# A nanobody against a bacterial HTH cro/C1-type domain-containing protein

The surface this nanobody covers is largely helical, with acidic side chains beside hydrophobic ones and a short loop that carries a lysine. It belongs to a bacterial HTH cro/C1-type domain-containing protein, of which the sequence below may be a single domain. All structures and outcomes here are computed, and none is measured.

Target sequence: MEGCPSELFSKEEILESDMRVAIMSELIEARYEQGISQKKLEEVSGISQPVIARMETGKTSPQLDTVLKVLASLGKTLAVVRLEQGKS

Starting nanobody: QVQLQESGGGLVMTGGSLRLSCAVSGRIPSPSIIAWFRQAPGKEREFVSGMNLRSGSTYSADSVKDRFTISRDKTKNTVYLQMNSLKPEDTAVYYCAAGEGYLRVLRRYPGLLQYWGQGTQVTVSS

Backbone model:
């Protein structure tokens, strides 16, 4: 990547990174907005507090089923949509 | 054990430029997030610009995104804030801060940032 900006190369990588960040940011923000602790979230979601804590540091990528369980406990979910390529 | 030291502040005329530096030192691996905040007298601290050091992704507040650029020098473990087209409303103490997590979360909840510098004064005169 250094020395040769290939925007088409990084476009897909940027979209994946942005989406992972967006999902995790929504999850963390929802917990803070609702004023609940990681321990309370453990009680509701069934996902252990240490796992929740590691998810929130950004150092690990949680499995999809873990993300969905925690999101559901916060009243959120994920949906799959079509990618747009700028053409009909 | 992570220590942050800001430098590069000073007095500048409206329309001028300054480059702030945040030197990161300590024995523990570098934090994943570095961000700049500022606080004017009588106001709450506000987010200015930040960077995820692992991905290189950056984000800047709307009020400065056309004028301020965050960057880093990997060899010197230093993050910079280039401030162009300065206005009197940019007058503030500027702080660098560091932590682990997601930049979007940390800019919204700055109390989660573990490390803070002492600040450097930027004064923009007419």
């Amino acid at each position: 990547m250094e020395g040769c900006p290939s925007e088409l190369f990084s476009k897909e990588e940027i979209l994946e990174s942005d989406m992972r960040v967006a999902i995790m940011s929504e999850l963390i923000e929802a917990r803070y907005e609702q004023g609940i602790s990681q321990k309370k979230l453990e009680e509701v979601s069934g996902i252990s507090q240490p796992v929740i804590a590691r998810m929130e540091t950004g150092k690990t990528s949680p499995q999809l089923d873990t993300v969905l369980k925690v999101l559901a406990s916060l009243g959120k979910t994920l949906a799959v949509v079509r990618l747009e390529q700028g053409k009909s | 054990q992570v220590q942050l030291q800001e430098s590069g502040g000073g007095l500048v005329m409206t329309g001028g430029s300054l480059r702030l530096s945040c030197a990161v030192s300590g024995r523990i691996p570098s934090p994943s997030i570095i961000a700049w905040f500022r606080q004017a007298p009588g106001k709450e601290r506000e987010f200015v610009s930040g960077m995820n050091l692992r991905s290189g992704s950056t984000y800047s507040a709307d009020s400065v995104k056309d004028r301020f650029t965050i960057s880093r020098d990997k060899t010197k473990n230093t993050v910079y804030l280039q401030m162009n087209s300065l206005k009197p409303e940019d007058t503030a103490v500027y702080y660098c801060a560091a932590g682990e997590g997601y930049l979007r979360v940390l800019r919204r909840y700055p109390g989660l940032l573990q490390y803070w510098g002492q600040g450097t004064q930027v004064t923009v005169s007419s």

Numbering runs sequentially along each chain, without an antibody scheme. Every substitution is in the nanobody, and each step is compared with the working design, the best so far. At first this is the starting nanobody, which meets the target mainly through its CDR3 loop.

## Step 1

Problem: What follows from Y102T/R104Y/L112I, all in CDR3?

Solution: Predicted affinity decreases sharply, and no reliable pose emerges. In the working design, Tyr102 lies against target Val21, Met24, Ile28 and Gly58, Arg104 forms salt bridges with target Glu26 and Glu29, and Leu112 touches target Tyr32. Losing a broad ring and a positive charge could both matter, but the effects cannot be separated.

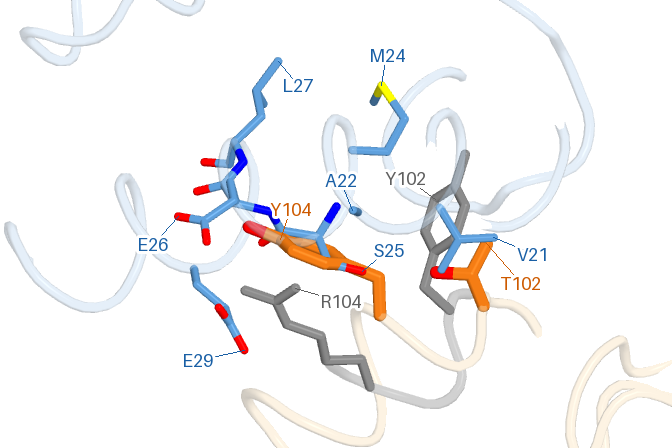
Y102T/R104Y overlaid on the earlier pose near target Val21, Met24, Glu26 and Glu29, with old side chains gray, new ones orange and target residues blue. Each close-up shows one of several predicted models, with close polar atoms joined by dashes; the description keeps to bonds found in a majority of the models.

## Step 2

Problem: How does the design respond to R54S/G101A/R108I?

Solution: Computed binding goes far down, with no dependable pose. Arg54 in CDR2 only grazes target Lys59, while Gly101 makes a backbone-to-backbone hydrogen bond with target Thr57. Arg108 pairs with target Glu29 and Glu33, which isoleucine cannot do, so lost charge is one possible cause.

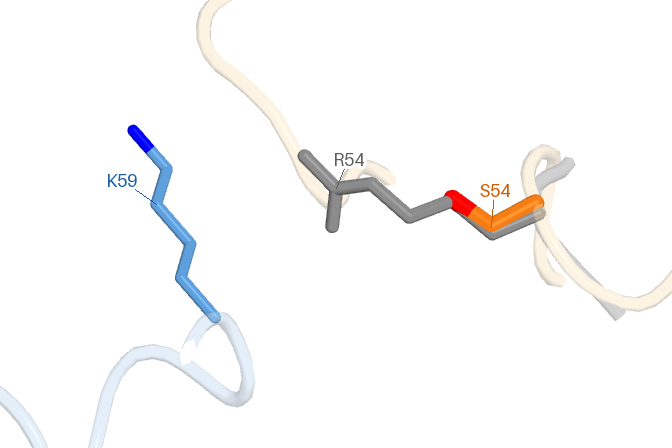
R54S beside target Lys59, overlaid on the earlier pose.

## Step 3

Problem: What happens with Y102T/R104F/R108W?

Solution: The modelled interaction gets much weaker, and the nanobody's placement is uncertain. Aromatic rings replace the arginines that face target Glu26, Glu29 and Glu33, and threonine offers less packing surface than Tyr102. Rings are probably poor partners for this acidic stretch, though none is tested alone.

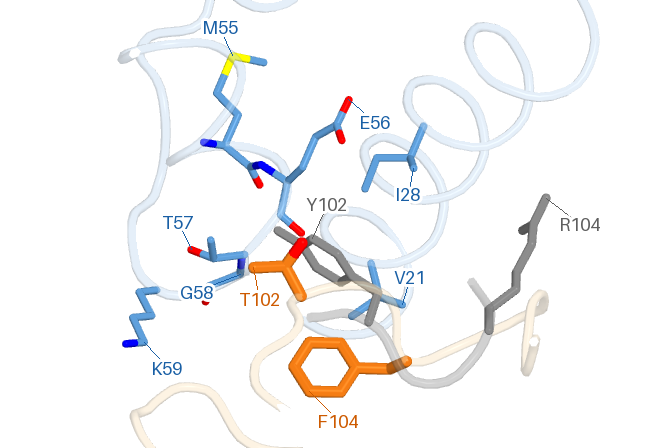
Y102T/R104F overlaid on the earlier pose, with target Val21, Ile28 and Gly58.

## Step 4

Problem: What does G101S do by itself?

Solution: It is expected to hurt badly, and no trustworthy pose results. Gly101 bonds to target Thr57 through its backbone, which serine could also do. The contacts therefore do not explain the loss in this starting sequence.

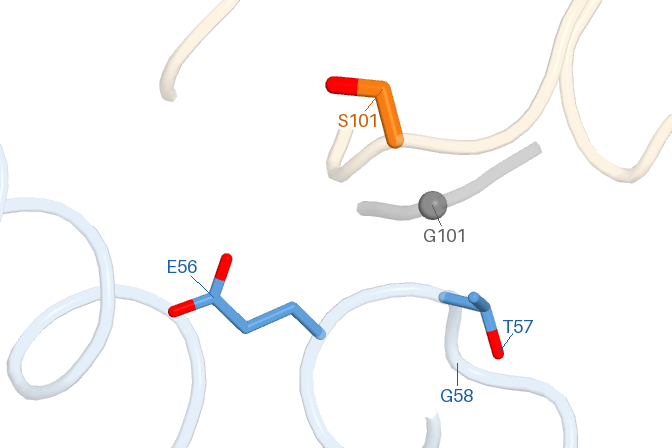
G101S on the earlier pose, next to target Glu56, Thr57 and Gly58.

## Step 5

Problem: How does L112Y fare in CDR3?

Solution: Predicted affinity decreases, and the pose becomes unreliable. Leu112 rests against target Tyr32. Tyrosine is longer, stiffer and more polar, so it may fit this contact less well.

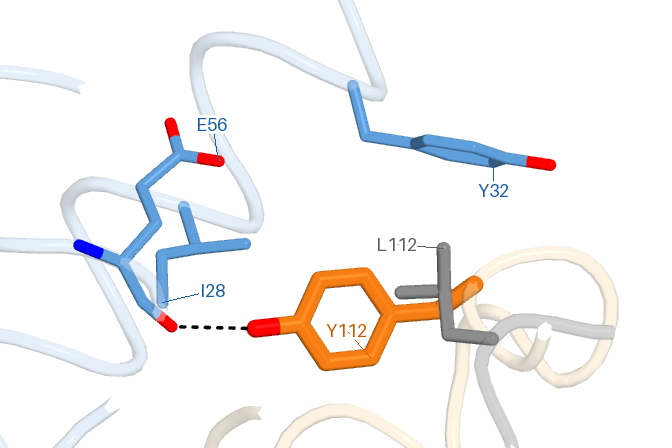
L112Y with target Ile28, Tyr32 and Glu56.

## Step 6

Problem: What is the effect of G101K/V105P/L112K?

Solution: The set is predicted to be very harmful, leaving no clear pose. Val105 sits against target Ser25 and Ile28, and proline may distort the loop there. The lysines bring long, charged side chains to the contacts with target Thr57 and Tyr32. Any of these could be responsible.

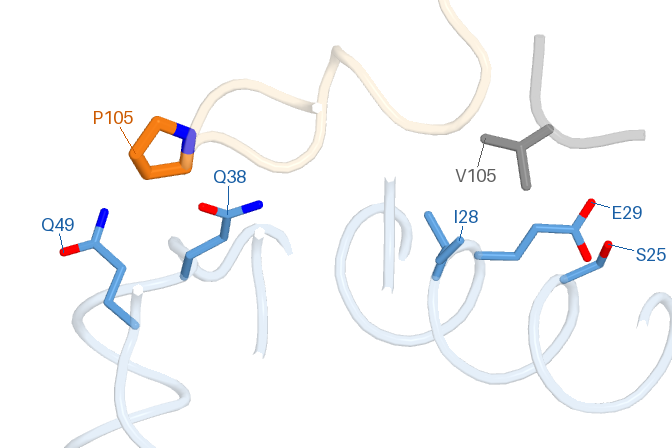
V105P overlaid on the earlier pose near target Ser25, Ile28 and Glu29.

## Step 7

Problem: Where does E100A leave the design?

Solution: Computed binding drops steeply, and the model settles on no pose. Glu100 in CDR3 lies against target Lys59. Alanine removes both reach and negative charge, which suggests that an acidic side chain suits this lysine.

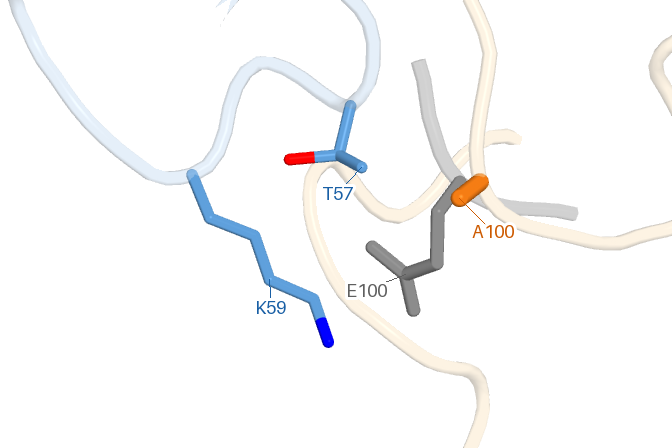
E100A on the earlier pose, beside target Thr57 and Lys59.

## Step 8

Problem: What comes of Y102V/R104S/R108K?

Solution: The modelled interaction weakens greatly, without a convincing pose. Valine covers less of the target's hydrophobic patch than Tyr102, and serine cannot replace the salt bridges of Arg104. Lysine preserves the charge at 108, but its own effect is hidden in the combination.

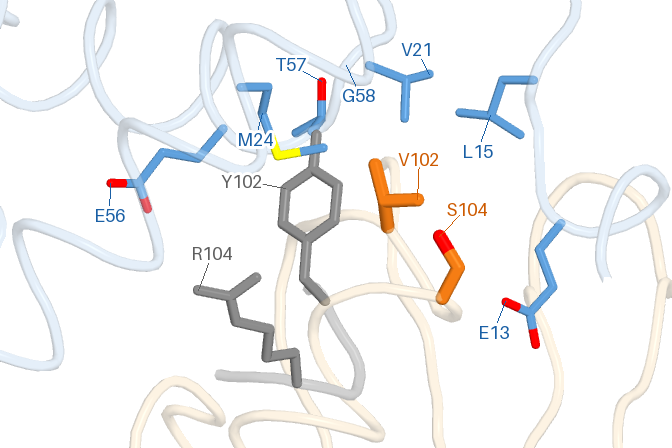
Y102V/R104S with target Val21, Met24 and Gly58.

## Step 9

Problem: How does S30Y/E100P/V105R play out?

Solution: Predicted affinity falls a long way, and the pose is unresolved. Ser30 in CDR1 has no steady target contact. Proline removes the acid beside target Lys59, as in step 7, and arginine puts a long, charged group where Val105 meets target Ser25 and Ile28. Either may contribute.

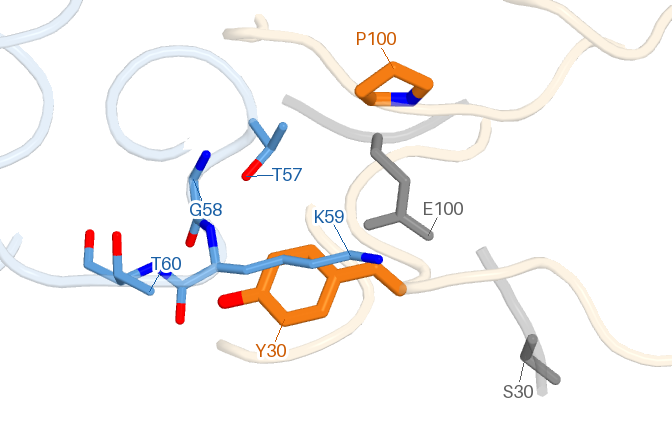
S30Y/E100P overlaid on the earlier pose near target Thr57, Lys59 and Thr60.

## Step 10

Problem: What does I28L/L103T/V105R change?

Solution: It is expected to hurt severely, and no credible pose appears. The nanobody's Ile28 in CDR1 and Leu103 in CDR3 have no steady target contact. That casts suspicion on V105R, which replaces a compact packing residue, although the other substitutions could alter loop shape.

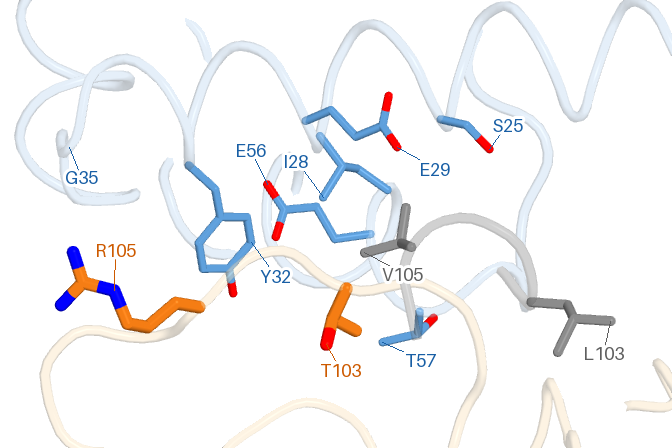
V105R/L103T on the earlier pose, with target Ser25, Ile28 and Glu29.

## Step 11

Problem: What happens with S32N in CDR1?

Solution: Computed binding goes up, and this variant becomes the working design. Ser32 has no steady contact, whereas Asn32 hydrogen-bonds to the backbone of target Thr57 and rests against target Lys59. The longer amide apparently reaches a loop that serine misses. Ser30 also gains a backbone hydrogen bond to target Lys59, and Arg104 now packs against target Glu29.

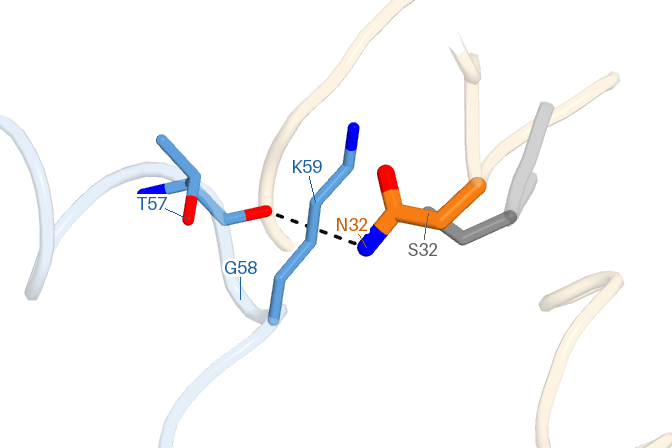
S32N beside target Thr57, Gly58 and Lys59.

## Step 12

Problem: How does the design respond to S30D/I33N/G101S?

Solution: The modelled interaction gets stronger, and all three substitutions are carried forward. Asp30 keeps the backbone hydrogen bond to target Lys59, and its charge may suit that neighbor. Position 33 in CDR1 still has no steady contact, and Ser101 retains the backbone bond to target Thr57. Arg108 and Tyr109 gain packing against target Glu29, while Arg104 loses it.

No single substitution can take the credit. Since G101S alone is predicted to be very harmful in step 4, its effect seems to depend on the surrounding sequence.

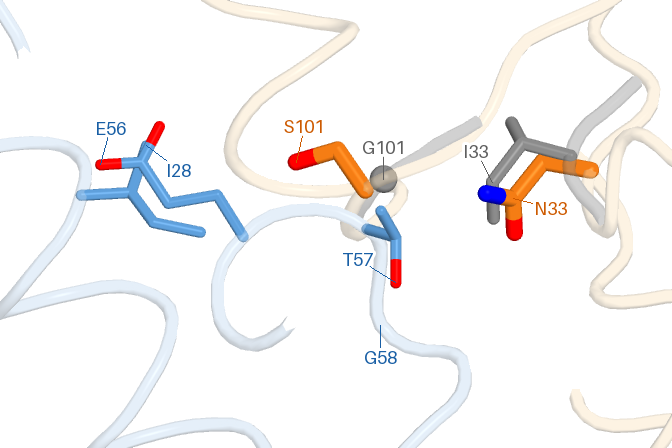
G101S/I33N with target Ile28, Glu56, Thr57 and Gly58.

## Step 13

Problem: What is the effect of Y109F in CDR3?

Solution: It is predicted to be harmless but no real gain, so Tyr109 stays. Phenylalanine lies against target Glu29 and Tyr32 just as tyrosine does, suggesting that the ring makes the contact and the hydroxyl adds little.

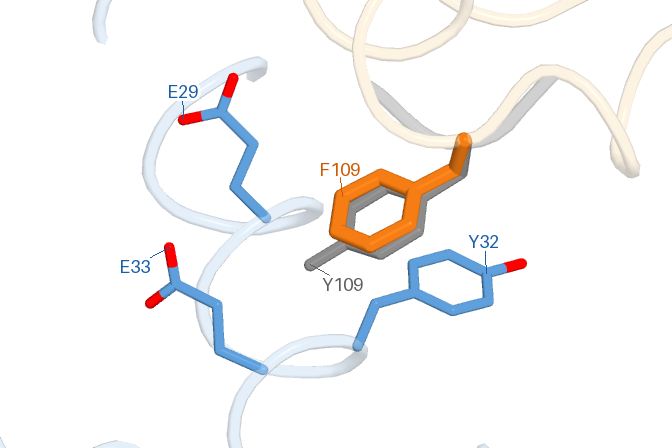
Y109F near target Glu29, Tyr32 and Glu33, with the old nanobody overlaid on the new pose.

## Step 14

Problem: What follows from D30K?

Solution: Predicted affinity decreases sharply, and the pose is no longer dependable. The hydrogen bond from Asp30 to target Lys59 involves backbone, but the side chain evidently matters too. A positive charge here may repel the target's lysine.

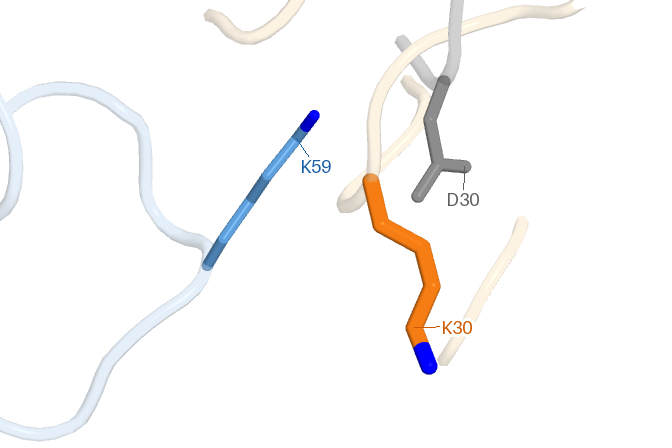
D30K on the earlier pose, beside target Lys59.

## Step 15

Problem: How does R108L fare?

Solution: Computed binding goes down. Leucine still touches target Glu29, but the salt bridges to target Glu29 and Glu33 disappear, as does packing against Glu33. This lone substitution suggests that arginine's charge and reach both serve the acidic helix.

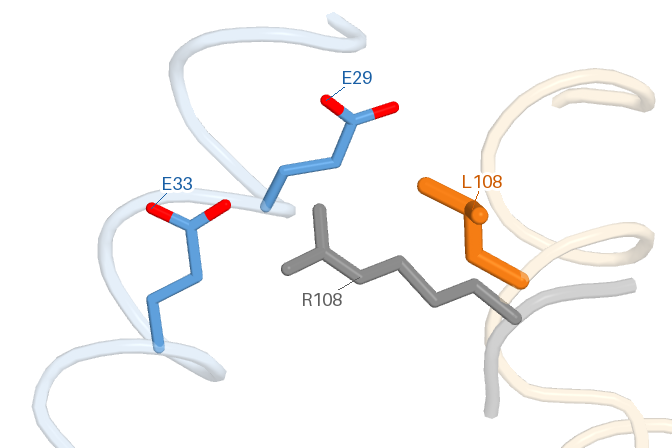
R108L with target Glu29 and Glu33.

## Step 16

Problem: What comes of N32Q/V105Y/Y109I?

Solution: Together they are expected to hurt greatly, and no firm pose remains. Glutamine may overshoot the hydrogen bond from Asn32 to target Thr57, tyrosine may crowd target Ser25 and Ile28, and isoleucine removes the ring beside target Tyr32. Their shares of the loss are unknown.

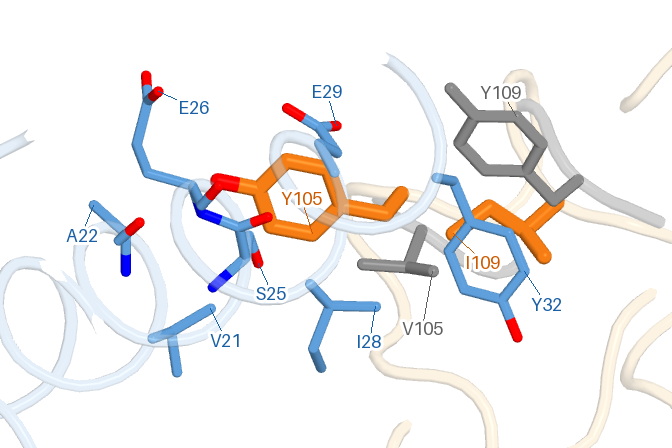
V105Y/Y109I overlaid on the earlier pose near target Ser25, Ile28, Glu29 and Tyr32.

## Step 17

Problem: Where does S101F/V105Q/Y109K leave the design?

Solution: The modelled interaction becomes far weaker, with no reliable placement. Phenylalanine adds bulk where the nanobody's backbone meets target Thr57, while glutamine and lysine put polar groups into the packing around target Ile28 and Tyr32. Crowding and poorer packing are both plausible.

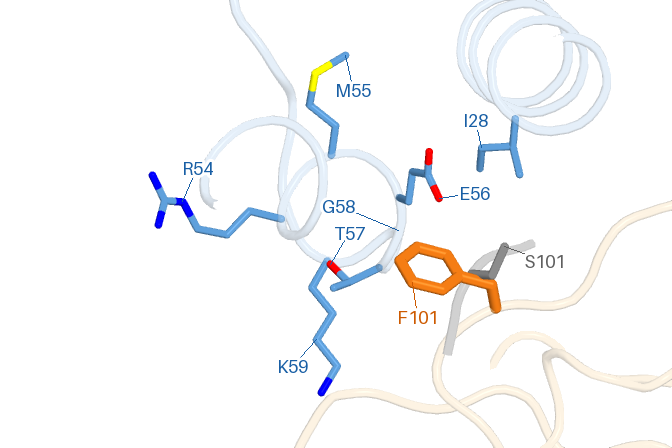
S101F on the earlier pose, with target Glu56, Thr57, Gly58 and Lys59.

## Step 18

Problem: What does D30E/R54S/L112F do?

Solution: Computed binding falls heavily, although a pose persists. Glu30 keeps the backbone bond to target Lys59, and Phe112 touches target Ile28 as well as Tyr32. Ser101 gains a hydrogen bond to the backbone of target Glu56, and Tyr109 packs against and hydrogen-bonds to target Glu33. Meanwhile, Ser54 loses the packing that Arg54 now makes against target Lys59, and Arg108 stops packing against target Glu33. These mixed changes do not readily explain so large a drop.

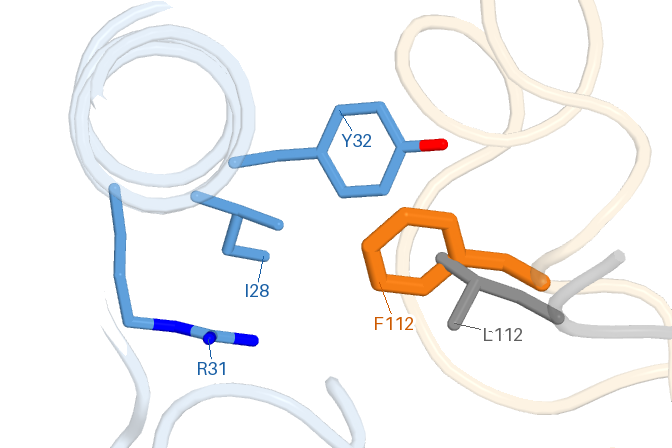
L112F with target Ile28, Arg31 and Tyr32.

## The final design

The best design is the one from step 12, carrying S30D/S32N/I33N/G101S. Its predicted binding is far better than that of the starting nanobody, and its modelled interface is moderately confident.

Final nanobody: QVQLQESGGGLVMTGGSLRLSCAVSGRIPDPNNIAWFRQAPGKEREFVSGMNLRSGSTYSADSVKDRFTISRDKTKNTVYLQMNSLKPEDTAVYYCAAGESYLRVLRRYPGLLQYWGQGTQVTVSS

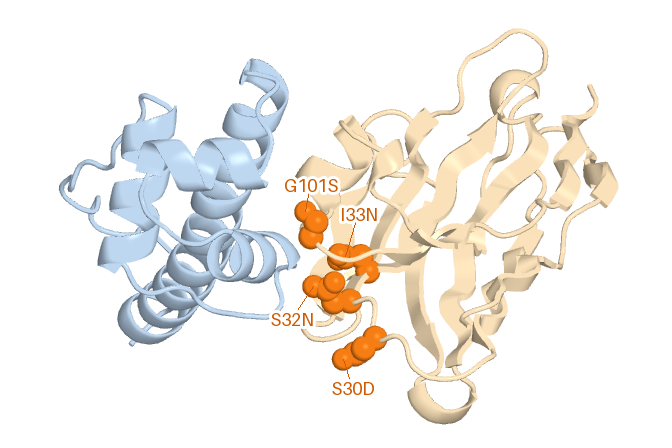
The final complex, with the target pale blue, the nanobody pale orange and side chains that differ from the start as orange spheres.

## What this target wants from a binder

At the target's Thr57 to Lys59 loop, the predictions favor hydrogen bonds and negative charge. Nanobody Asn32 reaches the backbone, Glu100 forms a salt bridge with target Lys59 in the final model, and Asp30 and Arg54 contact the same lysine. Position 101 bonds through its backbone and is small in every working design, with serine accepted only alongside the CDR1 changes.

Along the helix, the predictions favor arginines at nanobody positions 104 and 108, facing target Glu26, Glu29 and Glu33. Tyr102 covers target Val21, Met24 and Ile28, with compact Val105 nearby, while Leu112 and an aromatic ring at 109 meet target Tyr32. The evidence for 102, 104 and 105 comes only from combined substitutions.

The clearest things to avoid, as modelled, are lysine at 30, loss of the acid at 100, leucine in place of Arg108 and tyrosine at 112.